Engineer: The surface this minibinder covers on bacterial anthranilate synthase II runs from a helix across several loops, mixing aromatic, aliphatic and polar side chains.

The target sequence is: MNALLIDAFDSFVYVVKNYVDLLGVDTTIVRVNRLDGVDPLAYDAVILGPGPGRPEDCGYLEVLERVAGRKPVFGICLGMQAIVRYAGADVVRASSRQHGKVSLIRNDGKGCFTGLPDTFEVTRYRSPVADEASSEAASDLEVSARSLLDGYVMGLRNTRVPMEGVQFRPESIGSQYGHQLIGNFFDQYCSR

The 87-residue binder starts as: SKKRRRKARKKLMKFARKEGLSEEKLAKLQEHLELIANIEELDTEDAIKYMASELAELKYGDEDEDEDEDSEAYKKLVAFAREVVAQ

This is the structural model for those sequences.
């Protein structure tokens, strides 16, 4: 099994790669501005990594137009925000500005959360967040996790195509069950 | 270089013990710093910065929200850890 991990200019993507490699998945990192000559459909799965800025400004929506419905997609932080924007929902400025903070989340026990406790601790960085109203109104989105501190969306999945994402950083020291969560994506969405 | 990363990891662990992290947090930190230090695709400066950021996150990552106060202490810890490691 191989995966394409797309780097949106955040060196933490190499920590994500290490997590994915430990699952026995052959992982290739390509920076989002170097996708010329790379065919994302040649991979079994695509992971949209973290990064600064907005998902519509970095090229992630163009990637999603090519792969959605054709390959499983997992989005981390900025990558989840791309999934939100792809479904037509909004990404907005958070009123709570936490950097490197551990947050308790509640999840739905499905998708990447399969077999994990109902609540556990995760790290989130200061970032825009999915707008709750537009995310819940979008017929193509299902909210899968929320922060118990402030109610912000911490996970969601697309209801029509194999696409899921989390706002937090499963590869961070402050995130519990990060290896299992990433492994669940492959187990739930990738044929094997 | 691997020697420089190992030196930085040891300095960061010594700092973490001085700051009074629990044995559970110290064990978790040790494991993560070893993982990051062995990622060959990172250049050494980036690896050291990530190790410092992991320490800052573990020390301050579960404190209550007070953006101004927490941000200042967090910034000081990260800056100190990066200076200690950059030597």
């Amino acid at each position: 099994m191989n995966a394409l991990l797309i780097d949106a200019f955040d060196s933490f993507v190499y920590v994500v790669k290490n997590y994915v490699d430990l699952l026995g998945v052959d992982t290739t990192i390509v920076r989002v501005n170097r996708l010329d000559g790379v065919d994302p459909l040649a991979y079994d799965a695509v992971i949209l990594g973290p990064g600064p800025g907005r998902p519509e400004d970095c090229g992630y929506l163009e990637v999603l137009e090519r792969v959605a419905g054709r390959k499983p997609v997992f989005g981390i932080c900025l990558g989840m925000q791309a999934i939100v924007r792809y479904a037509g929902a909004d990404v907005v400025r958070a009123s709570s500005r936490q950097h490197g903070k551990v947050s308790l989340i509640r999840n739905d026990g499905k998708g990447c959360f399969t077999g994990l406790p109902d609540t556990f601790e995760v790290t989130r960085y200061r970032s825009p967040v999915a707008d709750e109203a537009s995310s819940e109104a979008a017929s193509d989105l299902e909210v899968s996790a929320r922060s118990l501190l402030d109610g912000y969306v911490m996970g969601l999945r697309n209801t029509r195509v194999p696409m899921e994402g989390v706002q937090f950083r499963p590869e961070s020291i402050g995130s519990q069950y990060g290896h299992q969560l990433i492994g669940n994506f492959f187990d739930q969405y990738c044929s094997r | 270089s691997k020697k420089r990363r190992r030196k930085a990891r040891k300095k960061l662990m010594k700092f973490a013990r001085k700051e009074g992290l629990s044995e559970e947090k110290l064990a978790k930190l040790q494991e993560h710093l070893e993982l990051i230090a062995n990622i060959e695709e990172l250049d050494t400066e980036d690896a050291i910065k990530y190790m410092a950021s992991e320490l800052a996150e573990l020390k301050y990552g579960d404190e209550d929200e007070d953006e101004d106060e927490d941000s200042e202490a967090y910034k000081k810890l990260v800056a100190f850890a990066r200076e200690v490691v950059a030597q």

Analyst: Each variant is compared with the parent sequence, the best design so far. All structures and changes in binding are predicted, not measured.

Engineer: In the binder, Glu41 lies against target Tyr14, while Tyr74 in helix 4 has no steady target contact. What does E41R+Y74I do?

Analyst: The model rates it less likely to bind, so the parent stays. It has no reliable pose, leaving either replacement a possible cause.

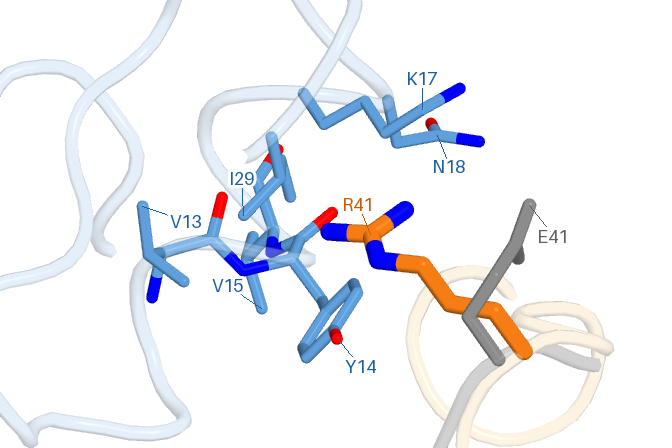
E41R overlaid on the parent pose near target Tyr14 and Lys17, with the old side chain gray, the new orange and target residues blue. The close-ups each come from a single predicted structure, whose polar contacts are dashed; the text counts only contacts that most of the models share.

Engineer: And L29K+E54D? Binder Leu29 in helix 2 and Glu54 in helix 3 both touch target Ile173, and Glu54 hydrogen-bonds to its backbone.

Analyst: Predicted binding becomes less likely, and neither is kept. The pose is uncertain, but lysine may put charge into a nonpolar contact, and the shorter aspartate may miss the backbone.

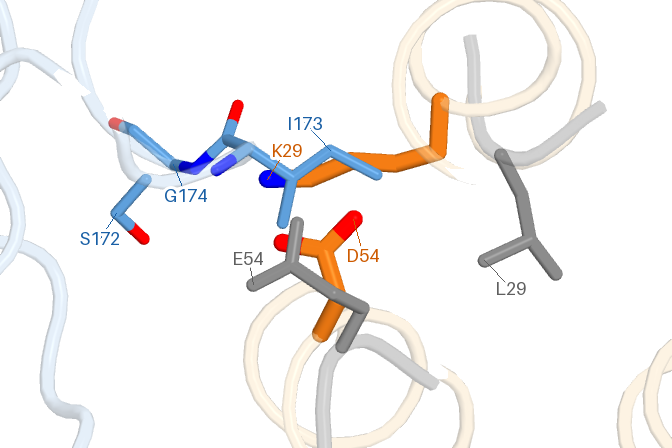
L29K+E54D overlaid on the parent pose beside target Ser172, Ile173 and Gly174.

Engineer: Y50Q+E57N changes helix 3. Tyr50 hydrogen-bonds to target Ser11 and the Phe12 backbone, and Glu57 to target Thr123, Tyr125, Ser172 and the Gly174 backbone. What happens?

Analyst: This variant is less likely to bind, by the model, and is dropped. Without a dependable pose, the two replacements' effects cannot be separated.

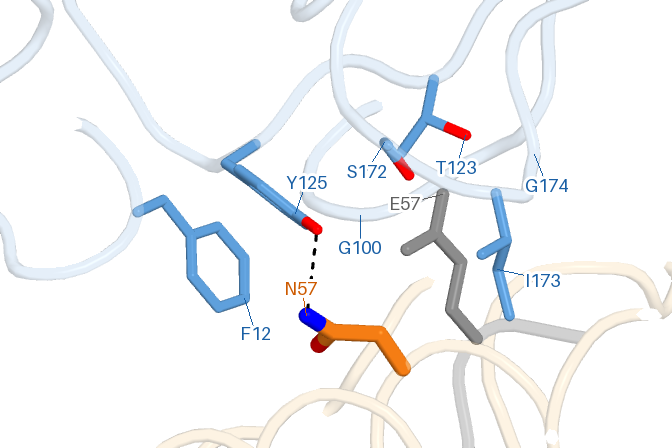
E57N among target Thr123, Tyr125 and Ser172.

Engineer: What about D46L+E63I? Neither binder acid, in helix 3 and the following loop, steadily touches the target.

Analyst: The parent stays, since the model finds binding less likely. No clear placement emerges, and the contacts do not explain the loss.

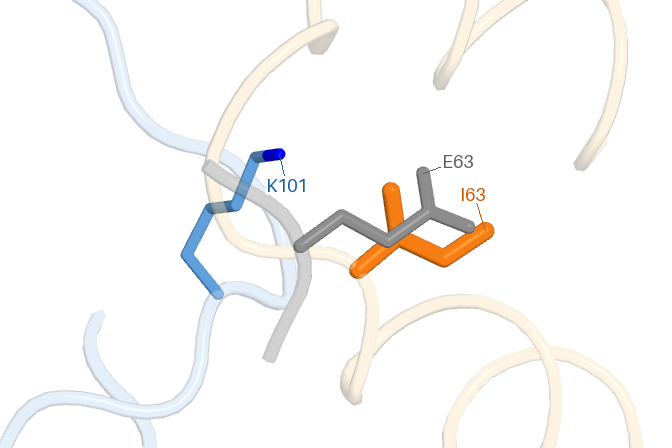
E63I near target Lys101.

Engineer: Binder His32 hydrogen-bonds to target Tyr19 and touches Ile173, while binder Ala47 has no steady contact. How does H32W+A47M fare?

Analyst: It is predicted less likely to bind and is set aside. Both replacements add bulk, but no trustworthy pose shows whether that matters.

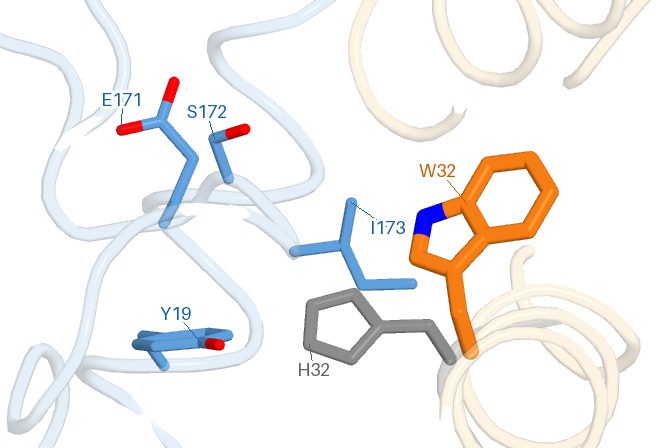
H32W overlaid on the parent pose near target Tyr19 and Ile173.

Engineer: E57I alone replaces the binder glutamate that hydrogen-bonds to target Thr123, Tyr125, Ser172 and Gly174. What follows?

Analyst: By the model, it is far more likely to bind, and it becomes the parent sequence. Ile57 rests against target Gly100 and Thr123. Binder Glu54 gains a hydrogen bond to target Ser172, while His32 loses its bond to target Tyr19. Burying two neighboring carboxylates may cost more in lost hydration than their hydrogen bonds repay, a cost that compact, nonpolar isoleucine would ease.

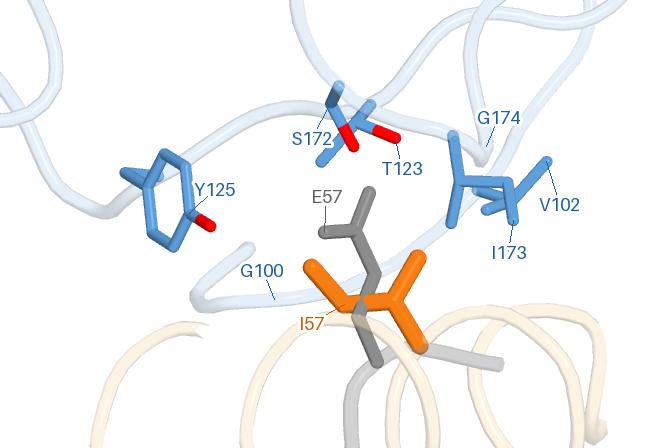
E57I beside target Gly100, Thr123 and Ser172.

Engineer: In the binder's acidic loop, Asp62 sits near target Glu121, and Glu67 grazes target Arg97. What comes of D62E+E67Q?

Analyst: Predicted binding is about as likely as before, so the parent stands. Glu62 reaches target Val102 and Gln67 has no steady partner. Any repulsion from target Glu121 presumably persists.

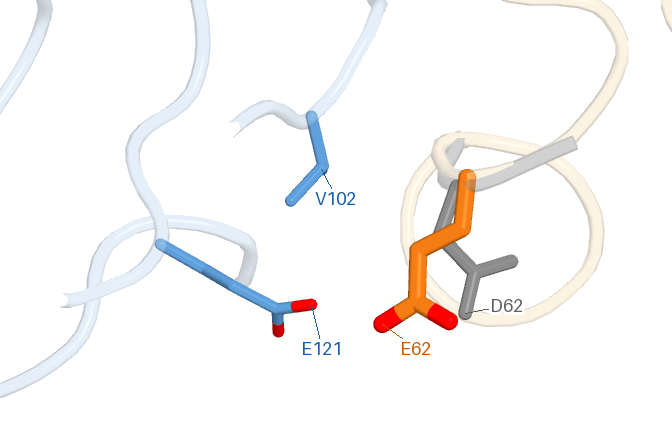
D62E near target Val102 and Glu121.

Engineer: And D46H+I57H? Binder Asp46 brushes target Ser11, and Ile57 contacts target Gly100 and Thr123.

Analyst: The model makes this variant far less likely to bind, and it is discarded. It cannot be placed reliably. A polar ring may fit poorly at 57, though the other replacement could contribute.

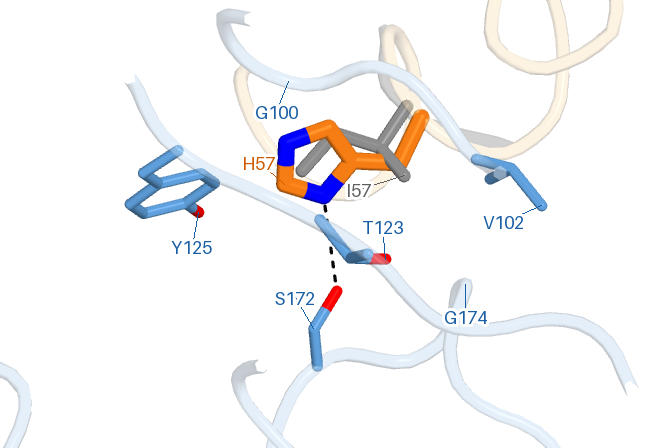
I57H among target Gly100, Thr123 and Tyr125.

Engineer: What does H32W do alone, with binder His32 now lying against target Tyr19 and Ile173?

Analyst: Binding is less likely in the prediction, so histidine stays. Trp32 keeps target Ile173 but loses Tyr19. New contacts elsewhere, including binder Ile36 with target Val15, apparently do not compensate.

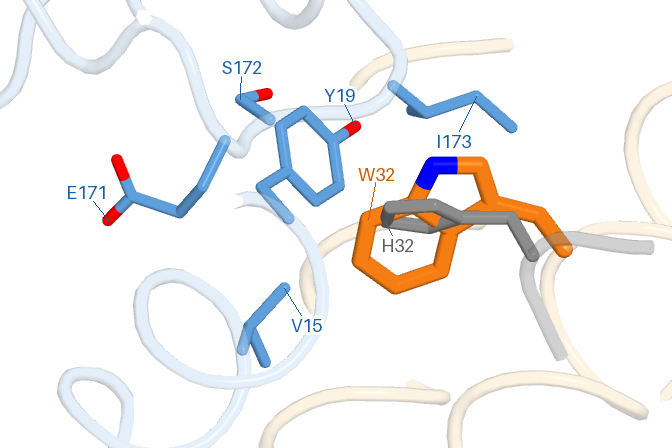
H32W near target Val15, Tyr19 and Ile173.

Engineer: Binder Gly61 shares a backbone hydrogen bond with target Val102, and Glu65 skims target Gln98. How about G61K+E65D?

Analyst: The modelled likelihood of binding is essentially unchanged, and neither is adopted. Lys61 touches target Val102 and forms a salt bridge with Glu121, while binder Asp65 pairs with target Lys101. Such loop pairings may gain little over contact with water.

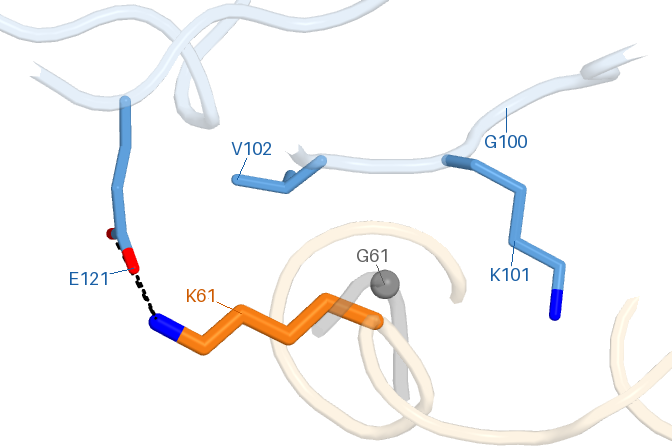
G61K beside target Val102 and Glu121.

Engineer: What if I57Y replaces the binder isoleucine against target Gly100 and Thr123?

Analyst: That is far less likely to bind, by the model, so Ile57 remains. No convincing pose forms, and the site is probably too tight for tyrosine's ring.

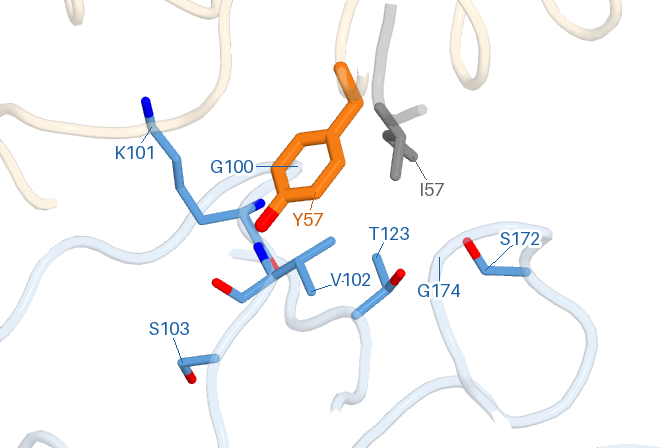
I57Y overlaid on the parent pose near target Gly100, Val102 and Thr123.

Engineer: Binder Lys28 in helix 2 only just reaches target Ile173, and Tyr50 covers target Ser11 and Phe12. What does K28M+Y50N give?

Analyst: A variant the model finds more likely to bind, and the new parent sequence. Met28 settles against target Ile173, while Asn50 hydrogen-bonds to target Ser11 and still touches Phe12. Binder His32 regains its bond to target Tyr19 and Glu41 pairs with target Lys17, although Glu54 loses target Ser172. Methionine plausibly suits a nonpolar neighbor better than lysine does, but neither replacement can take sole credit.

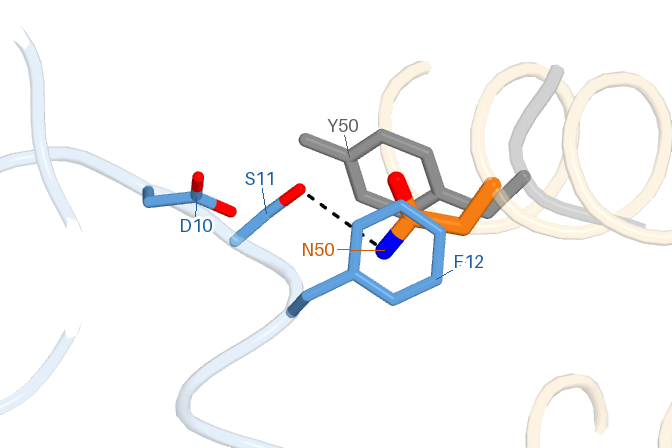
Y50N beside target Asp10, Ser11 and Phe12.

Engineer: Binder Glu67 now touches target Ser96 and Arg97, hydrogen-bonding to the latter's backbone. What about E67A?

Analyst: It is about equally likely to bind, by the model, and the parent is retained. Ala67 hardly reaches target Arg97, while binder Ile57 picks up target Tyr125. The glutamate's contacts seem dispensable.

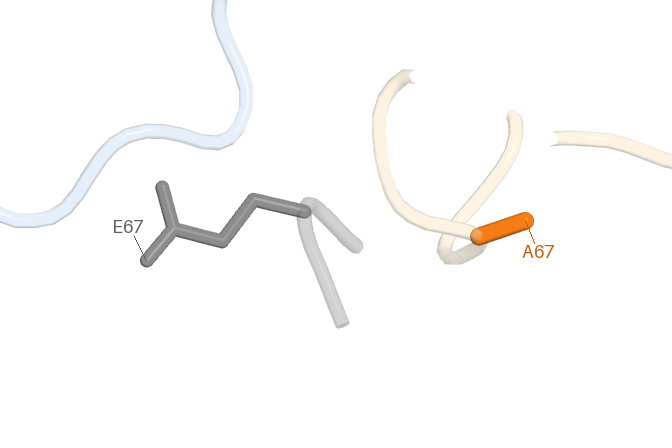
E67A with the old binder overlaid on the new pose, and no target residue close enough to draw.

Engineer: And H32W+E67H? Binder His32 bonds to target Tyr19 and touches Ile173, and binder Glu67 has those same loop contacts.

Analyst: Predicted binding becomes more likely, and both enter the parent sequence. The pose shifts, with Trp32 against target Phe12 and Ile173 and hydrogen-bonded to the Glu171 backbone. Binder His67 has no steady contact. Binder Glu24 bonds to target Gln176, Met28 moves from target Ile173 to Gly174 and Gln176, and the salt bridge to target Lys17 goes. Since H32W alone fares worse in an earlier parent, tryptophan's fit may depend on the replacements at 28, 50 or 67.

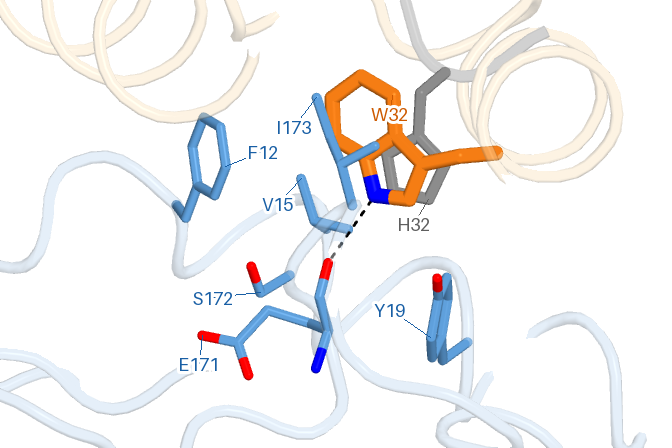
H32W among target Phe12, Glu171 and Ile173.

Engineer: Ile39, in a binder loop, lies across target Tyr14, Val15 and Asn18. What does I39N do?

Analyst: It leaves the design far less likely to bind, by the model, and is rejected. Asn39 keeps only target Tyr14, and the pose moves, separating binder Glu24 and Met28 from target Gln176. A polar amide probably cannot replace isoleucine's nonpolar cover of this helix.

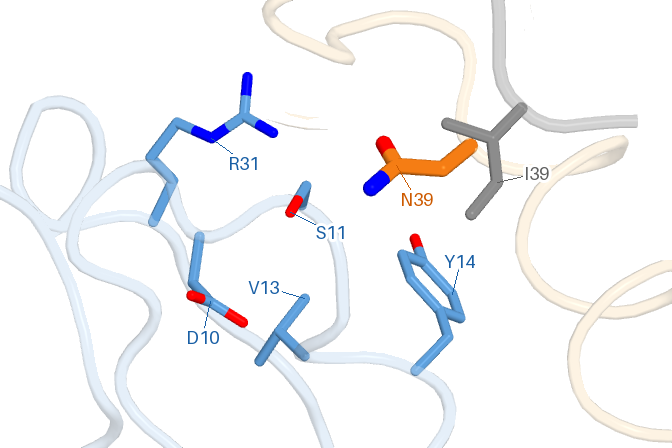
I39N near target Ser11 and Tyr14, with the old binder overlaid on the new pose.

Engineer: Binder Leu35 in helix 2 touches target Tyr19, and its backbone bonds to target Asn18. How does L35Y compare?

Analyst: The predicted chance of binding falls sharply, so leucine stays. Tyr35 meets target Tyr14 instead, and the shifted binder loses its Glu24 and Met28 contacts with target Gln176. The larger ring may push helix 2 out of position.

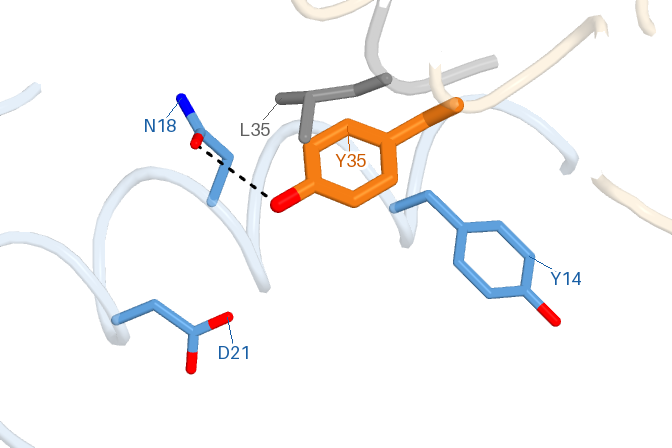
L35Y near target Tyr14 and Asn18, with the old binder overlaid on the new pose.

Engineer: What about L58R, where binder Leu58 in helix 3 leans on target Ile173?

Analyst: Binding is far less likely according to the model, and the parent holds. There is no reliable pose, but arginine presumably brings excess length and charge into a nonpolar cluster.

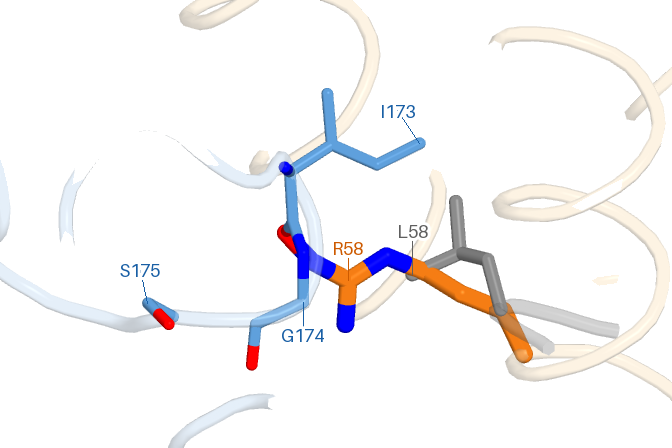
L58R beside target Ile173, Gly174 and Ser175.

Engineer: L35Q+E54F replaces the binder leucine against target Tyr19 and the glutamate bonded to target Tyr125, Ser172 and the Ile173 backbone. What results?

Analyst: The model judges it far less likely to bind, and neither is kept. Its placement is unresolved. Phenylalanine cannot make those hydrogen bonds and glutamine is more polar than leucine, so either could be responsible.

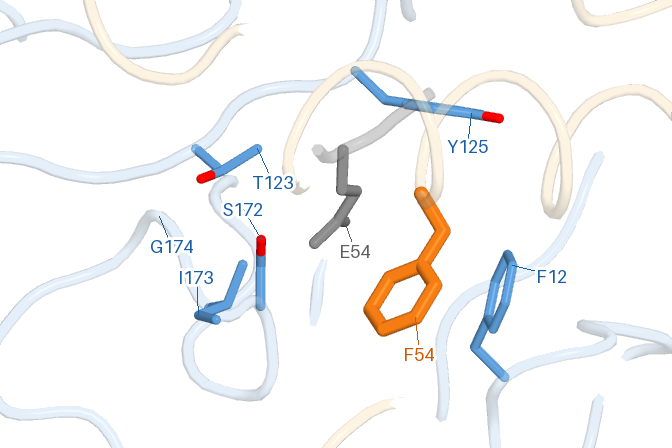
E54F among target Phe12, Tyr125, Ser172 and Ile173.

Engineer: Which design is best overall?

Analyst: The one carrying K28M+H32W+Y50N+E57I+E67H. By the model it is far more likely to bind than the start, and its interface is confidently predicted.

Its sequence is: SKKRRRKARKKLMKFARKEGLSEEKLAMLQEWLELIANIEELDTEDAIKNMASELAILKYGDEDEDHDEDSEAYKKLVAFAREVVAQ

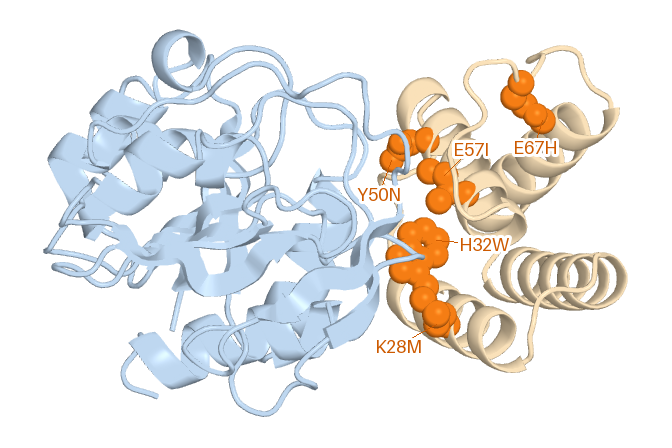
The final complex, with the target pale blue, the binder pale orange and side chains that differ from the start as orange spheres.

Engineer: What does this target want from a binder?

Analyst: The predictions favor nonpolar cover over two patches. Binder Leu29, Trp32, Leu55 and Leu58 surround target Ile173, while binder Leu35, Ile36, Ile39 and Leu42 cover target Tyr14, Val15 and Tyr19. Binder Glu54 supplies hydrogen bonds to target Tyr125, Ser172 and the Ile173 backbone, and nearby position 57 does best with compact, nonpolar isoleucine. Binder Met28, Asn50 and Trp32 are supported only in combination with other replacements.

The predictions disfavor rings at binder position 57, tyrosine at 35, a polar amide at 39 and arginine at 58. Extra salt bridges from the acidic loop offer little, so the expected gains lie in closely fitting nonpolar side chains around a well-bonded Glu54.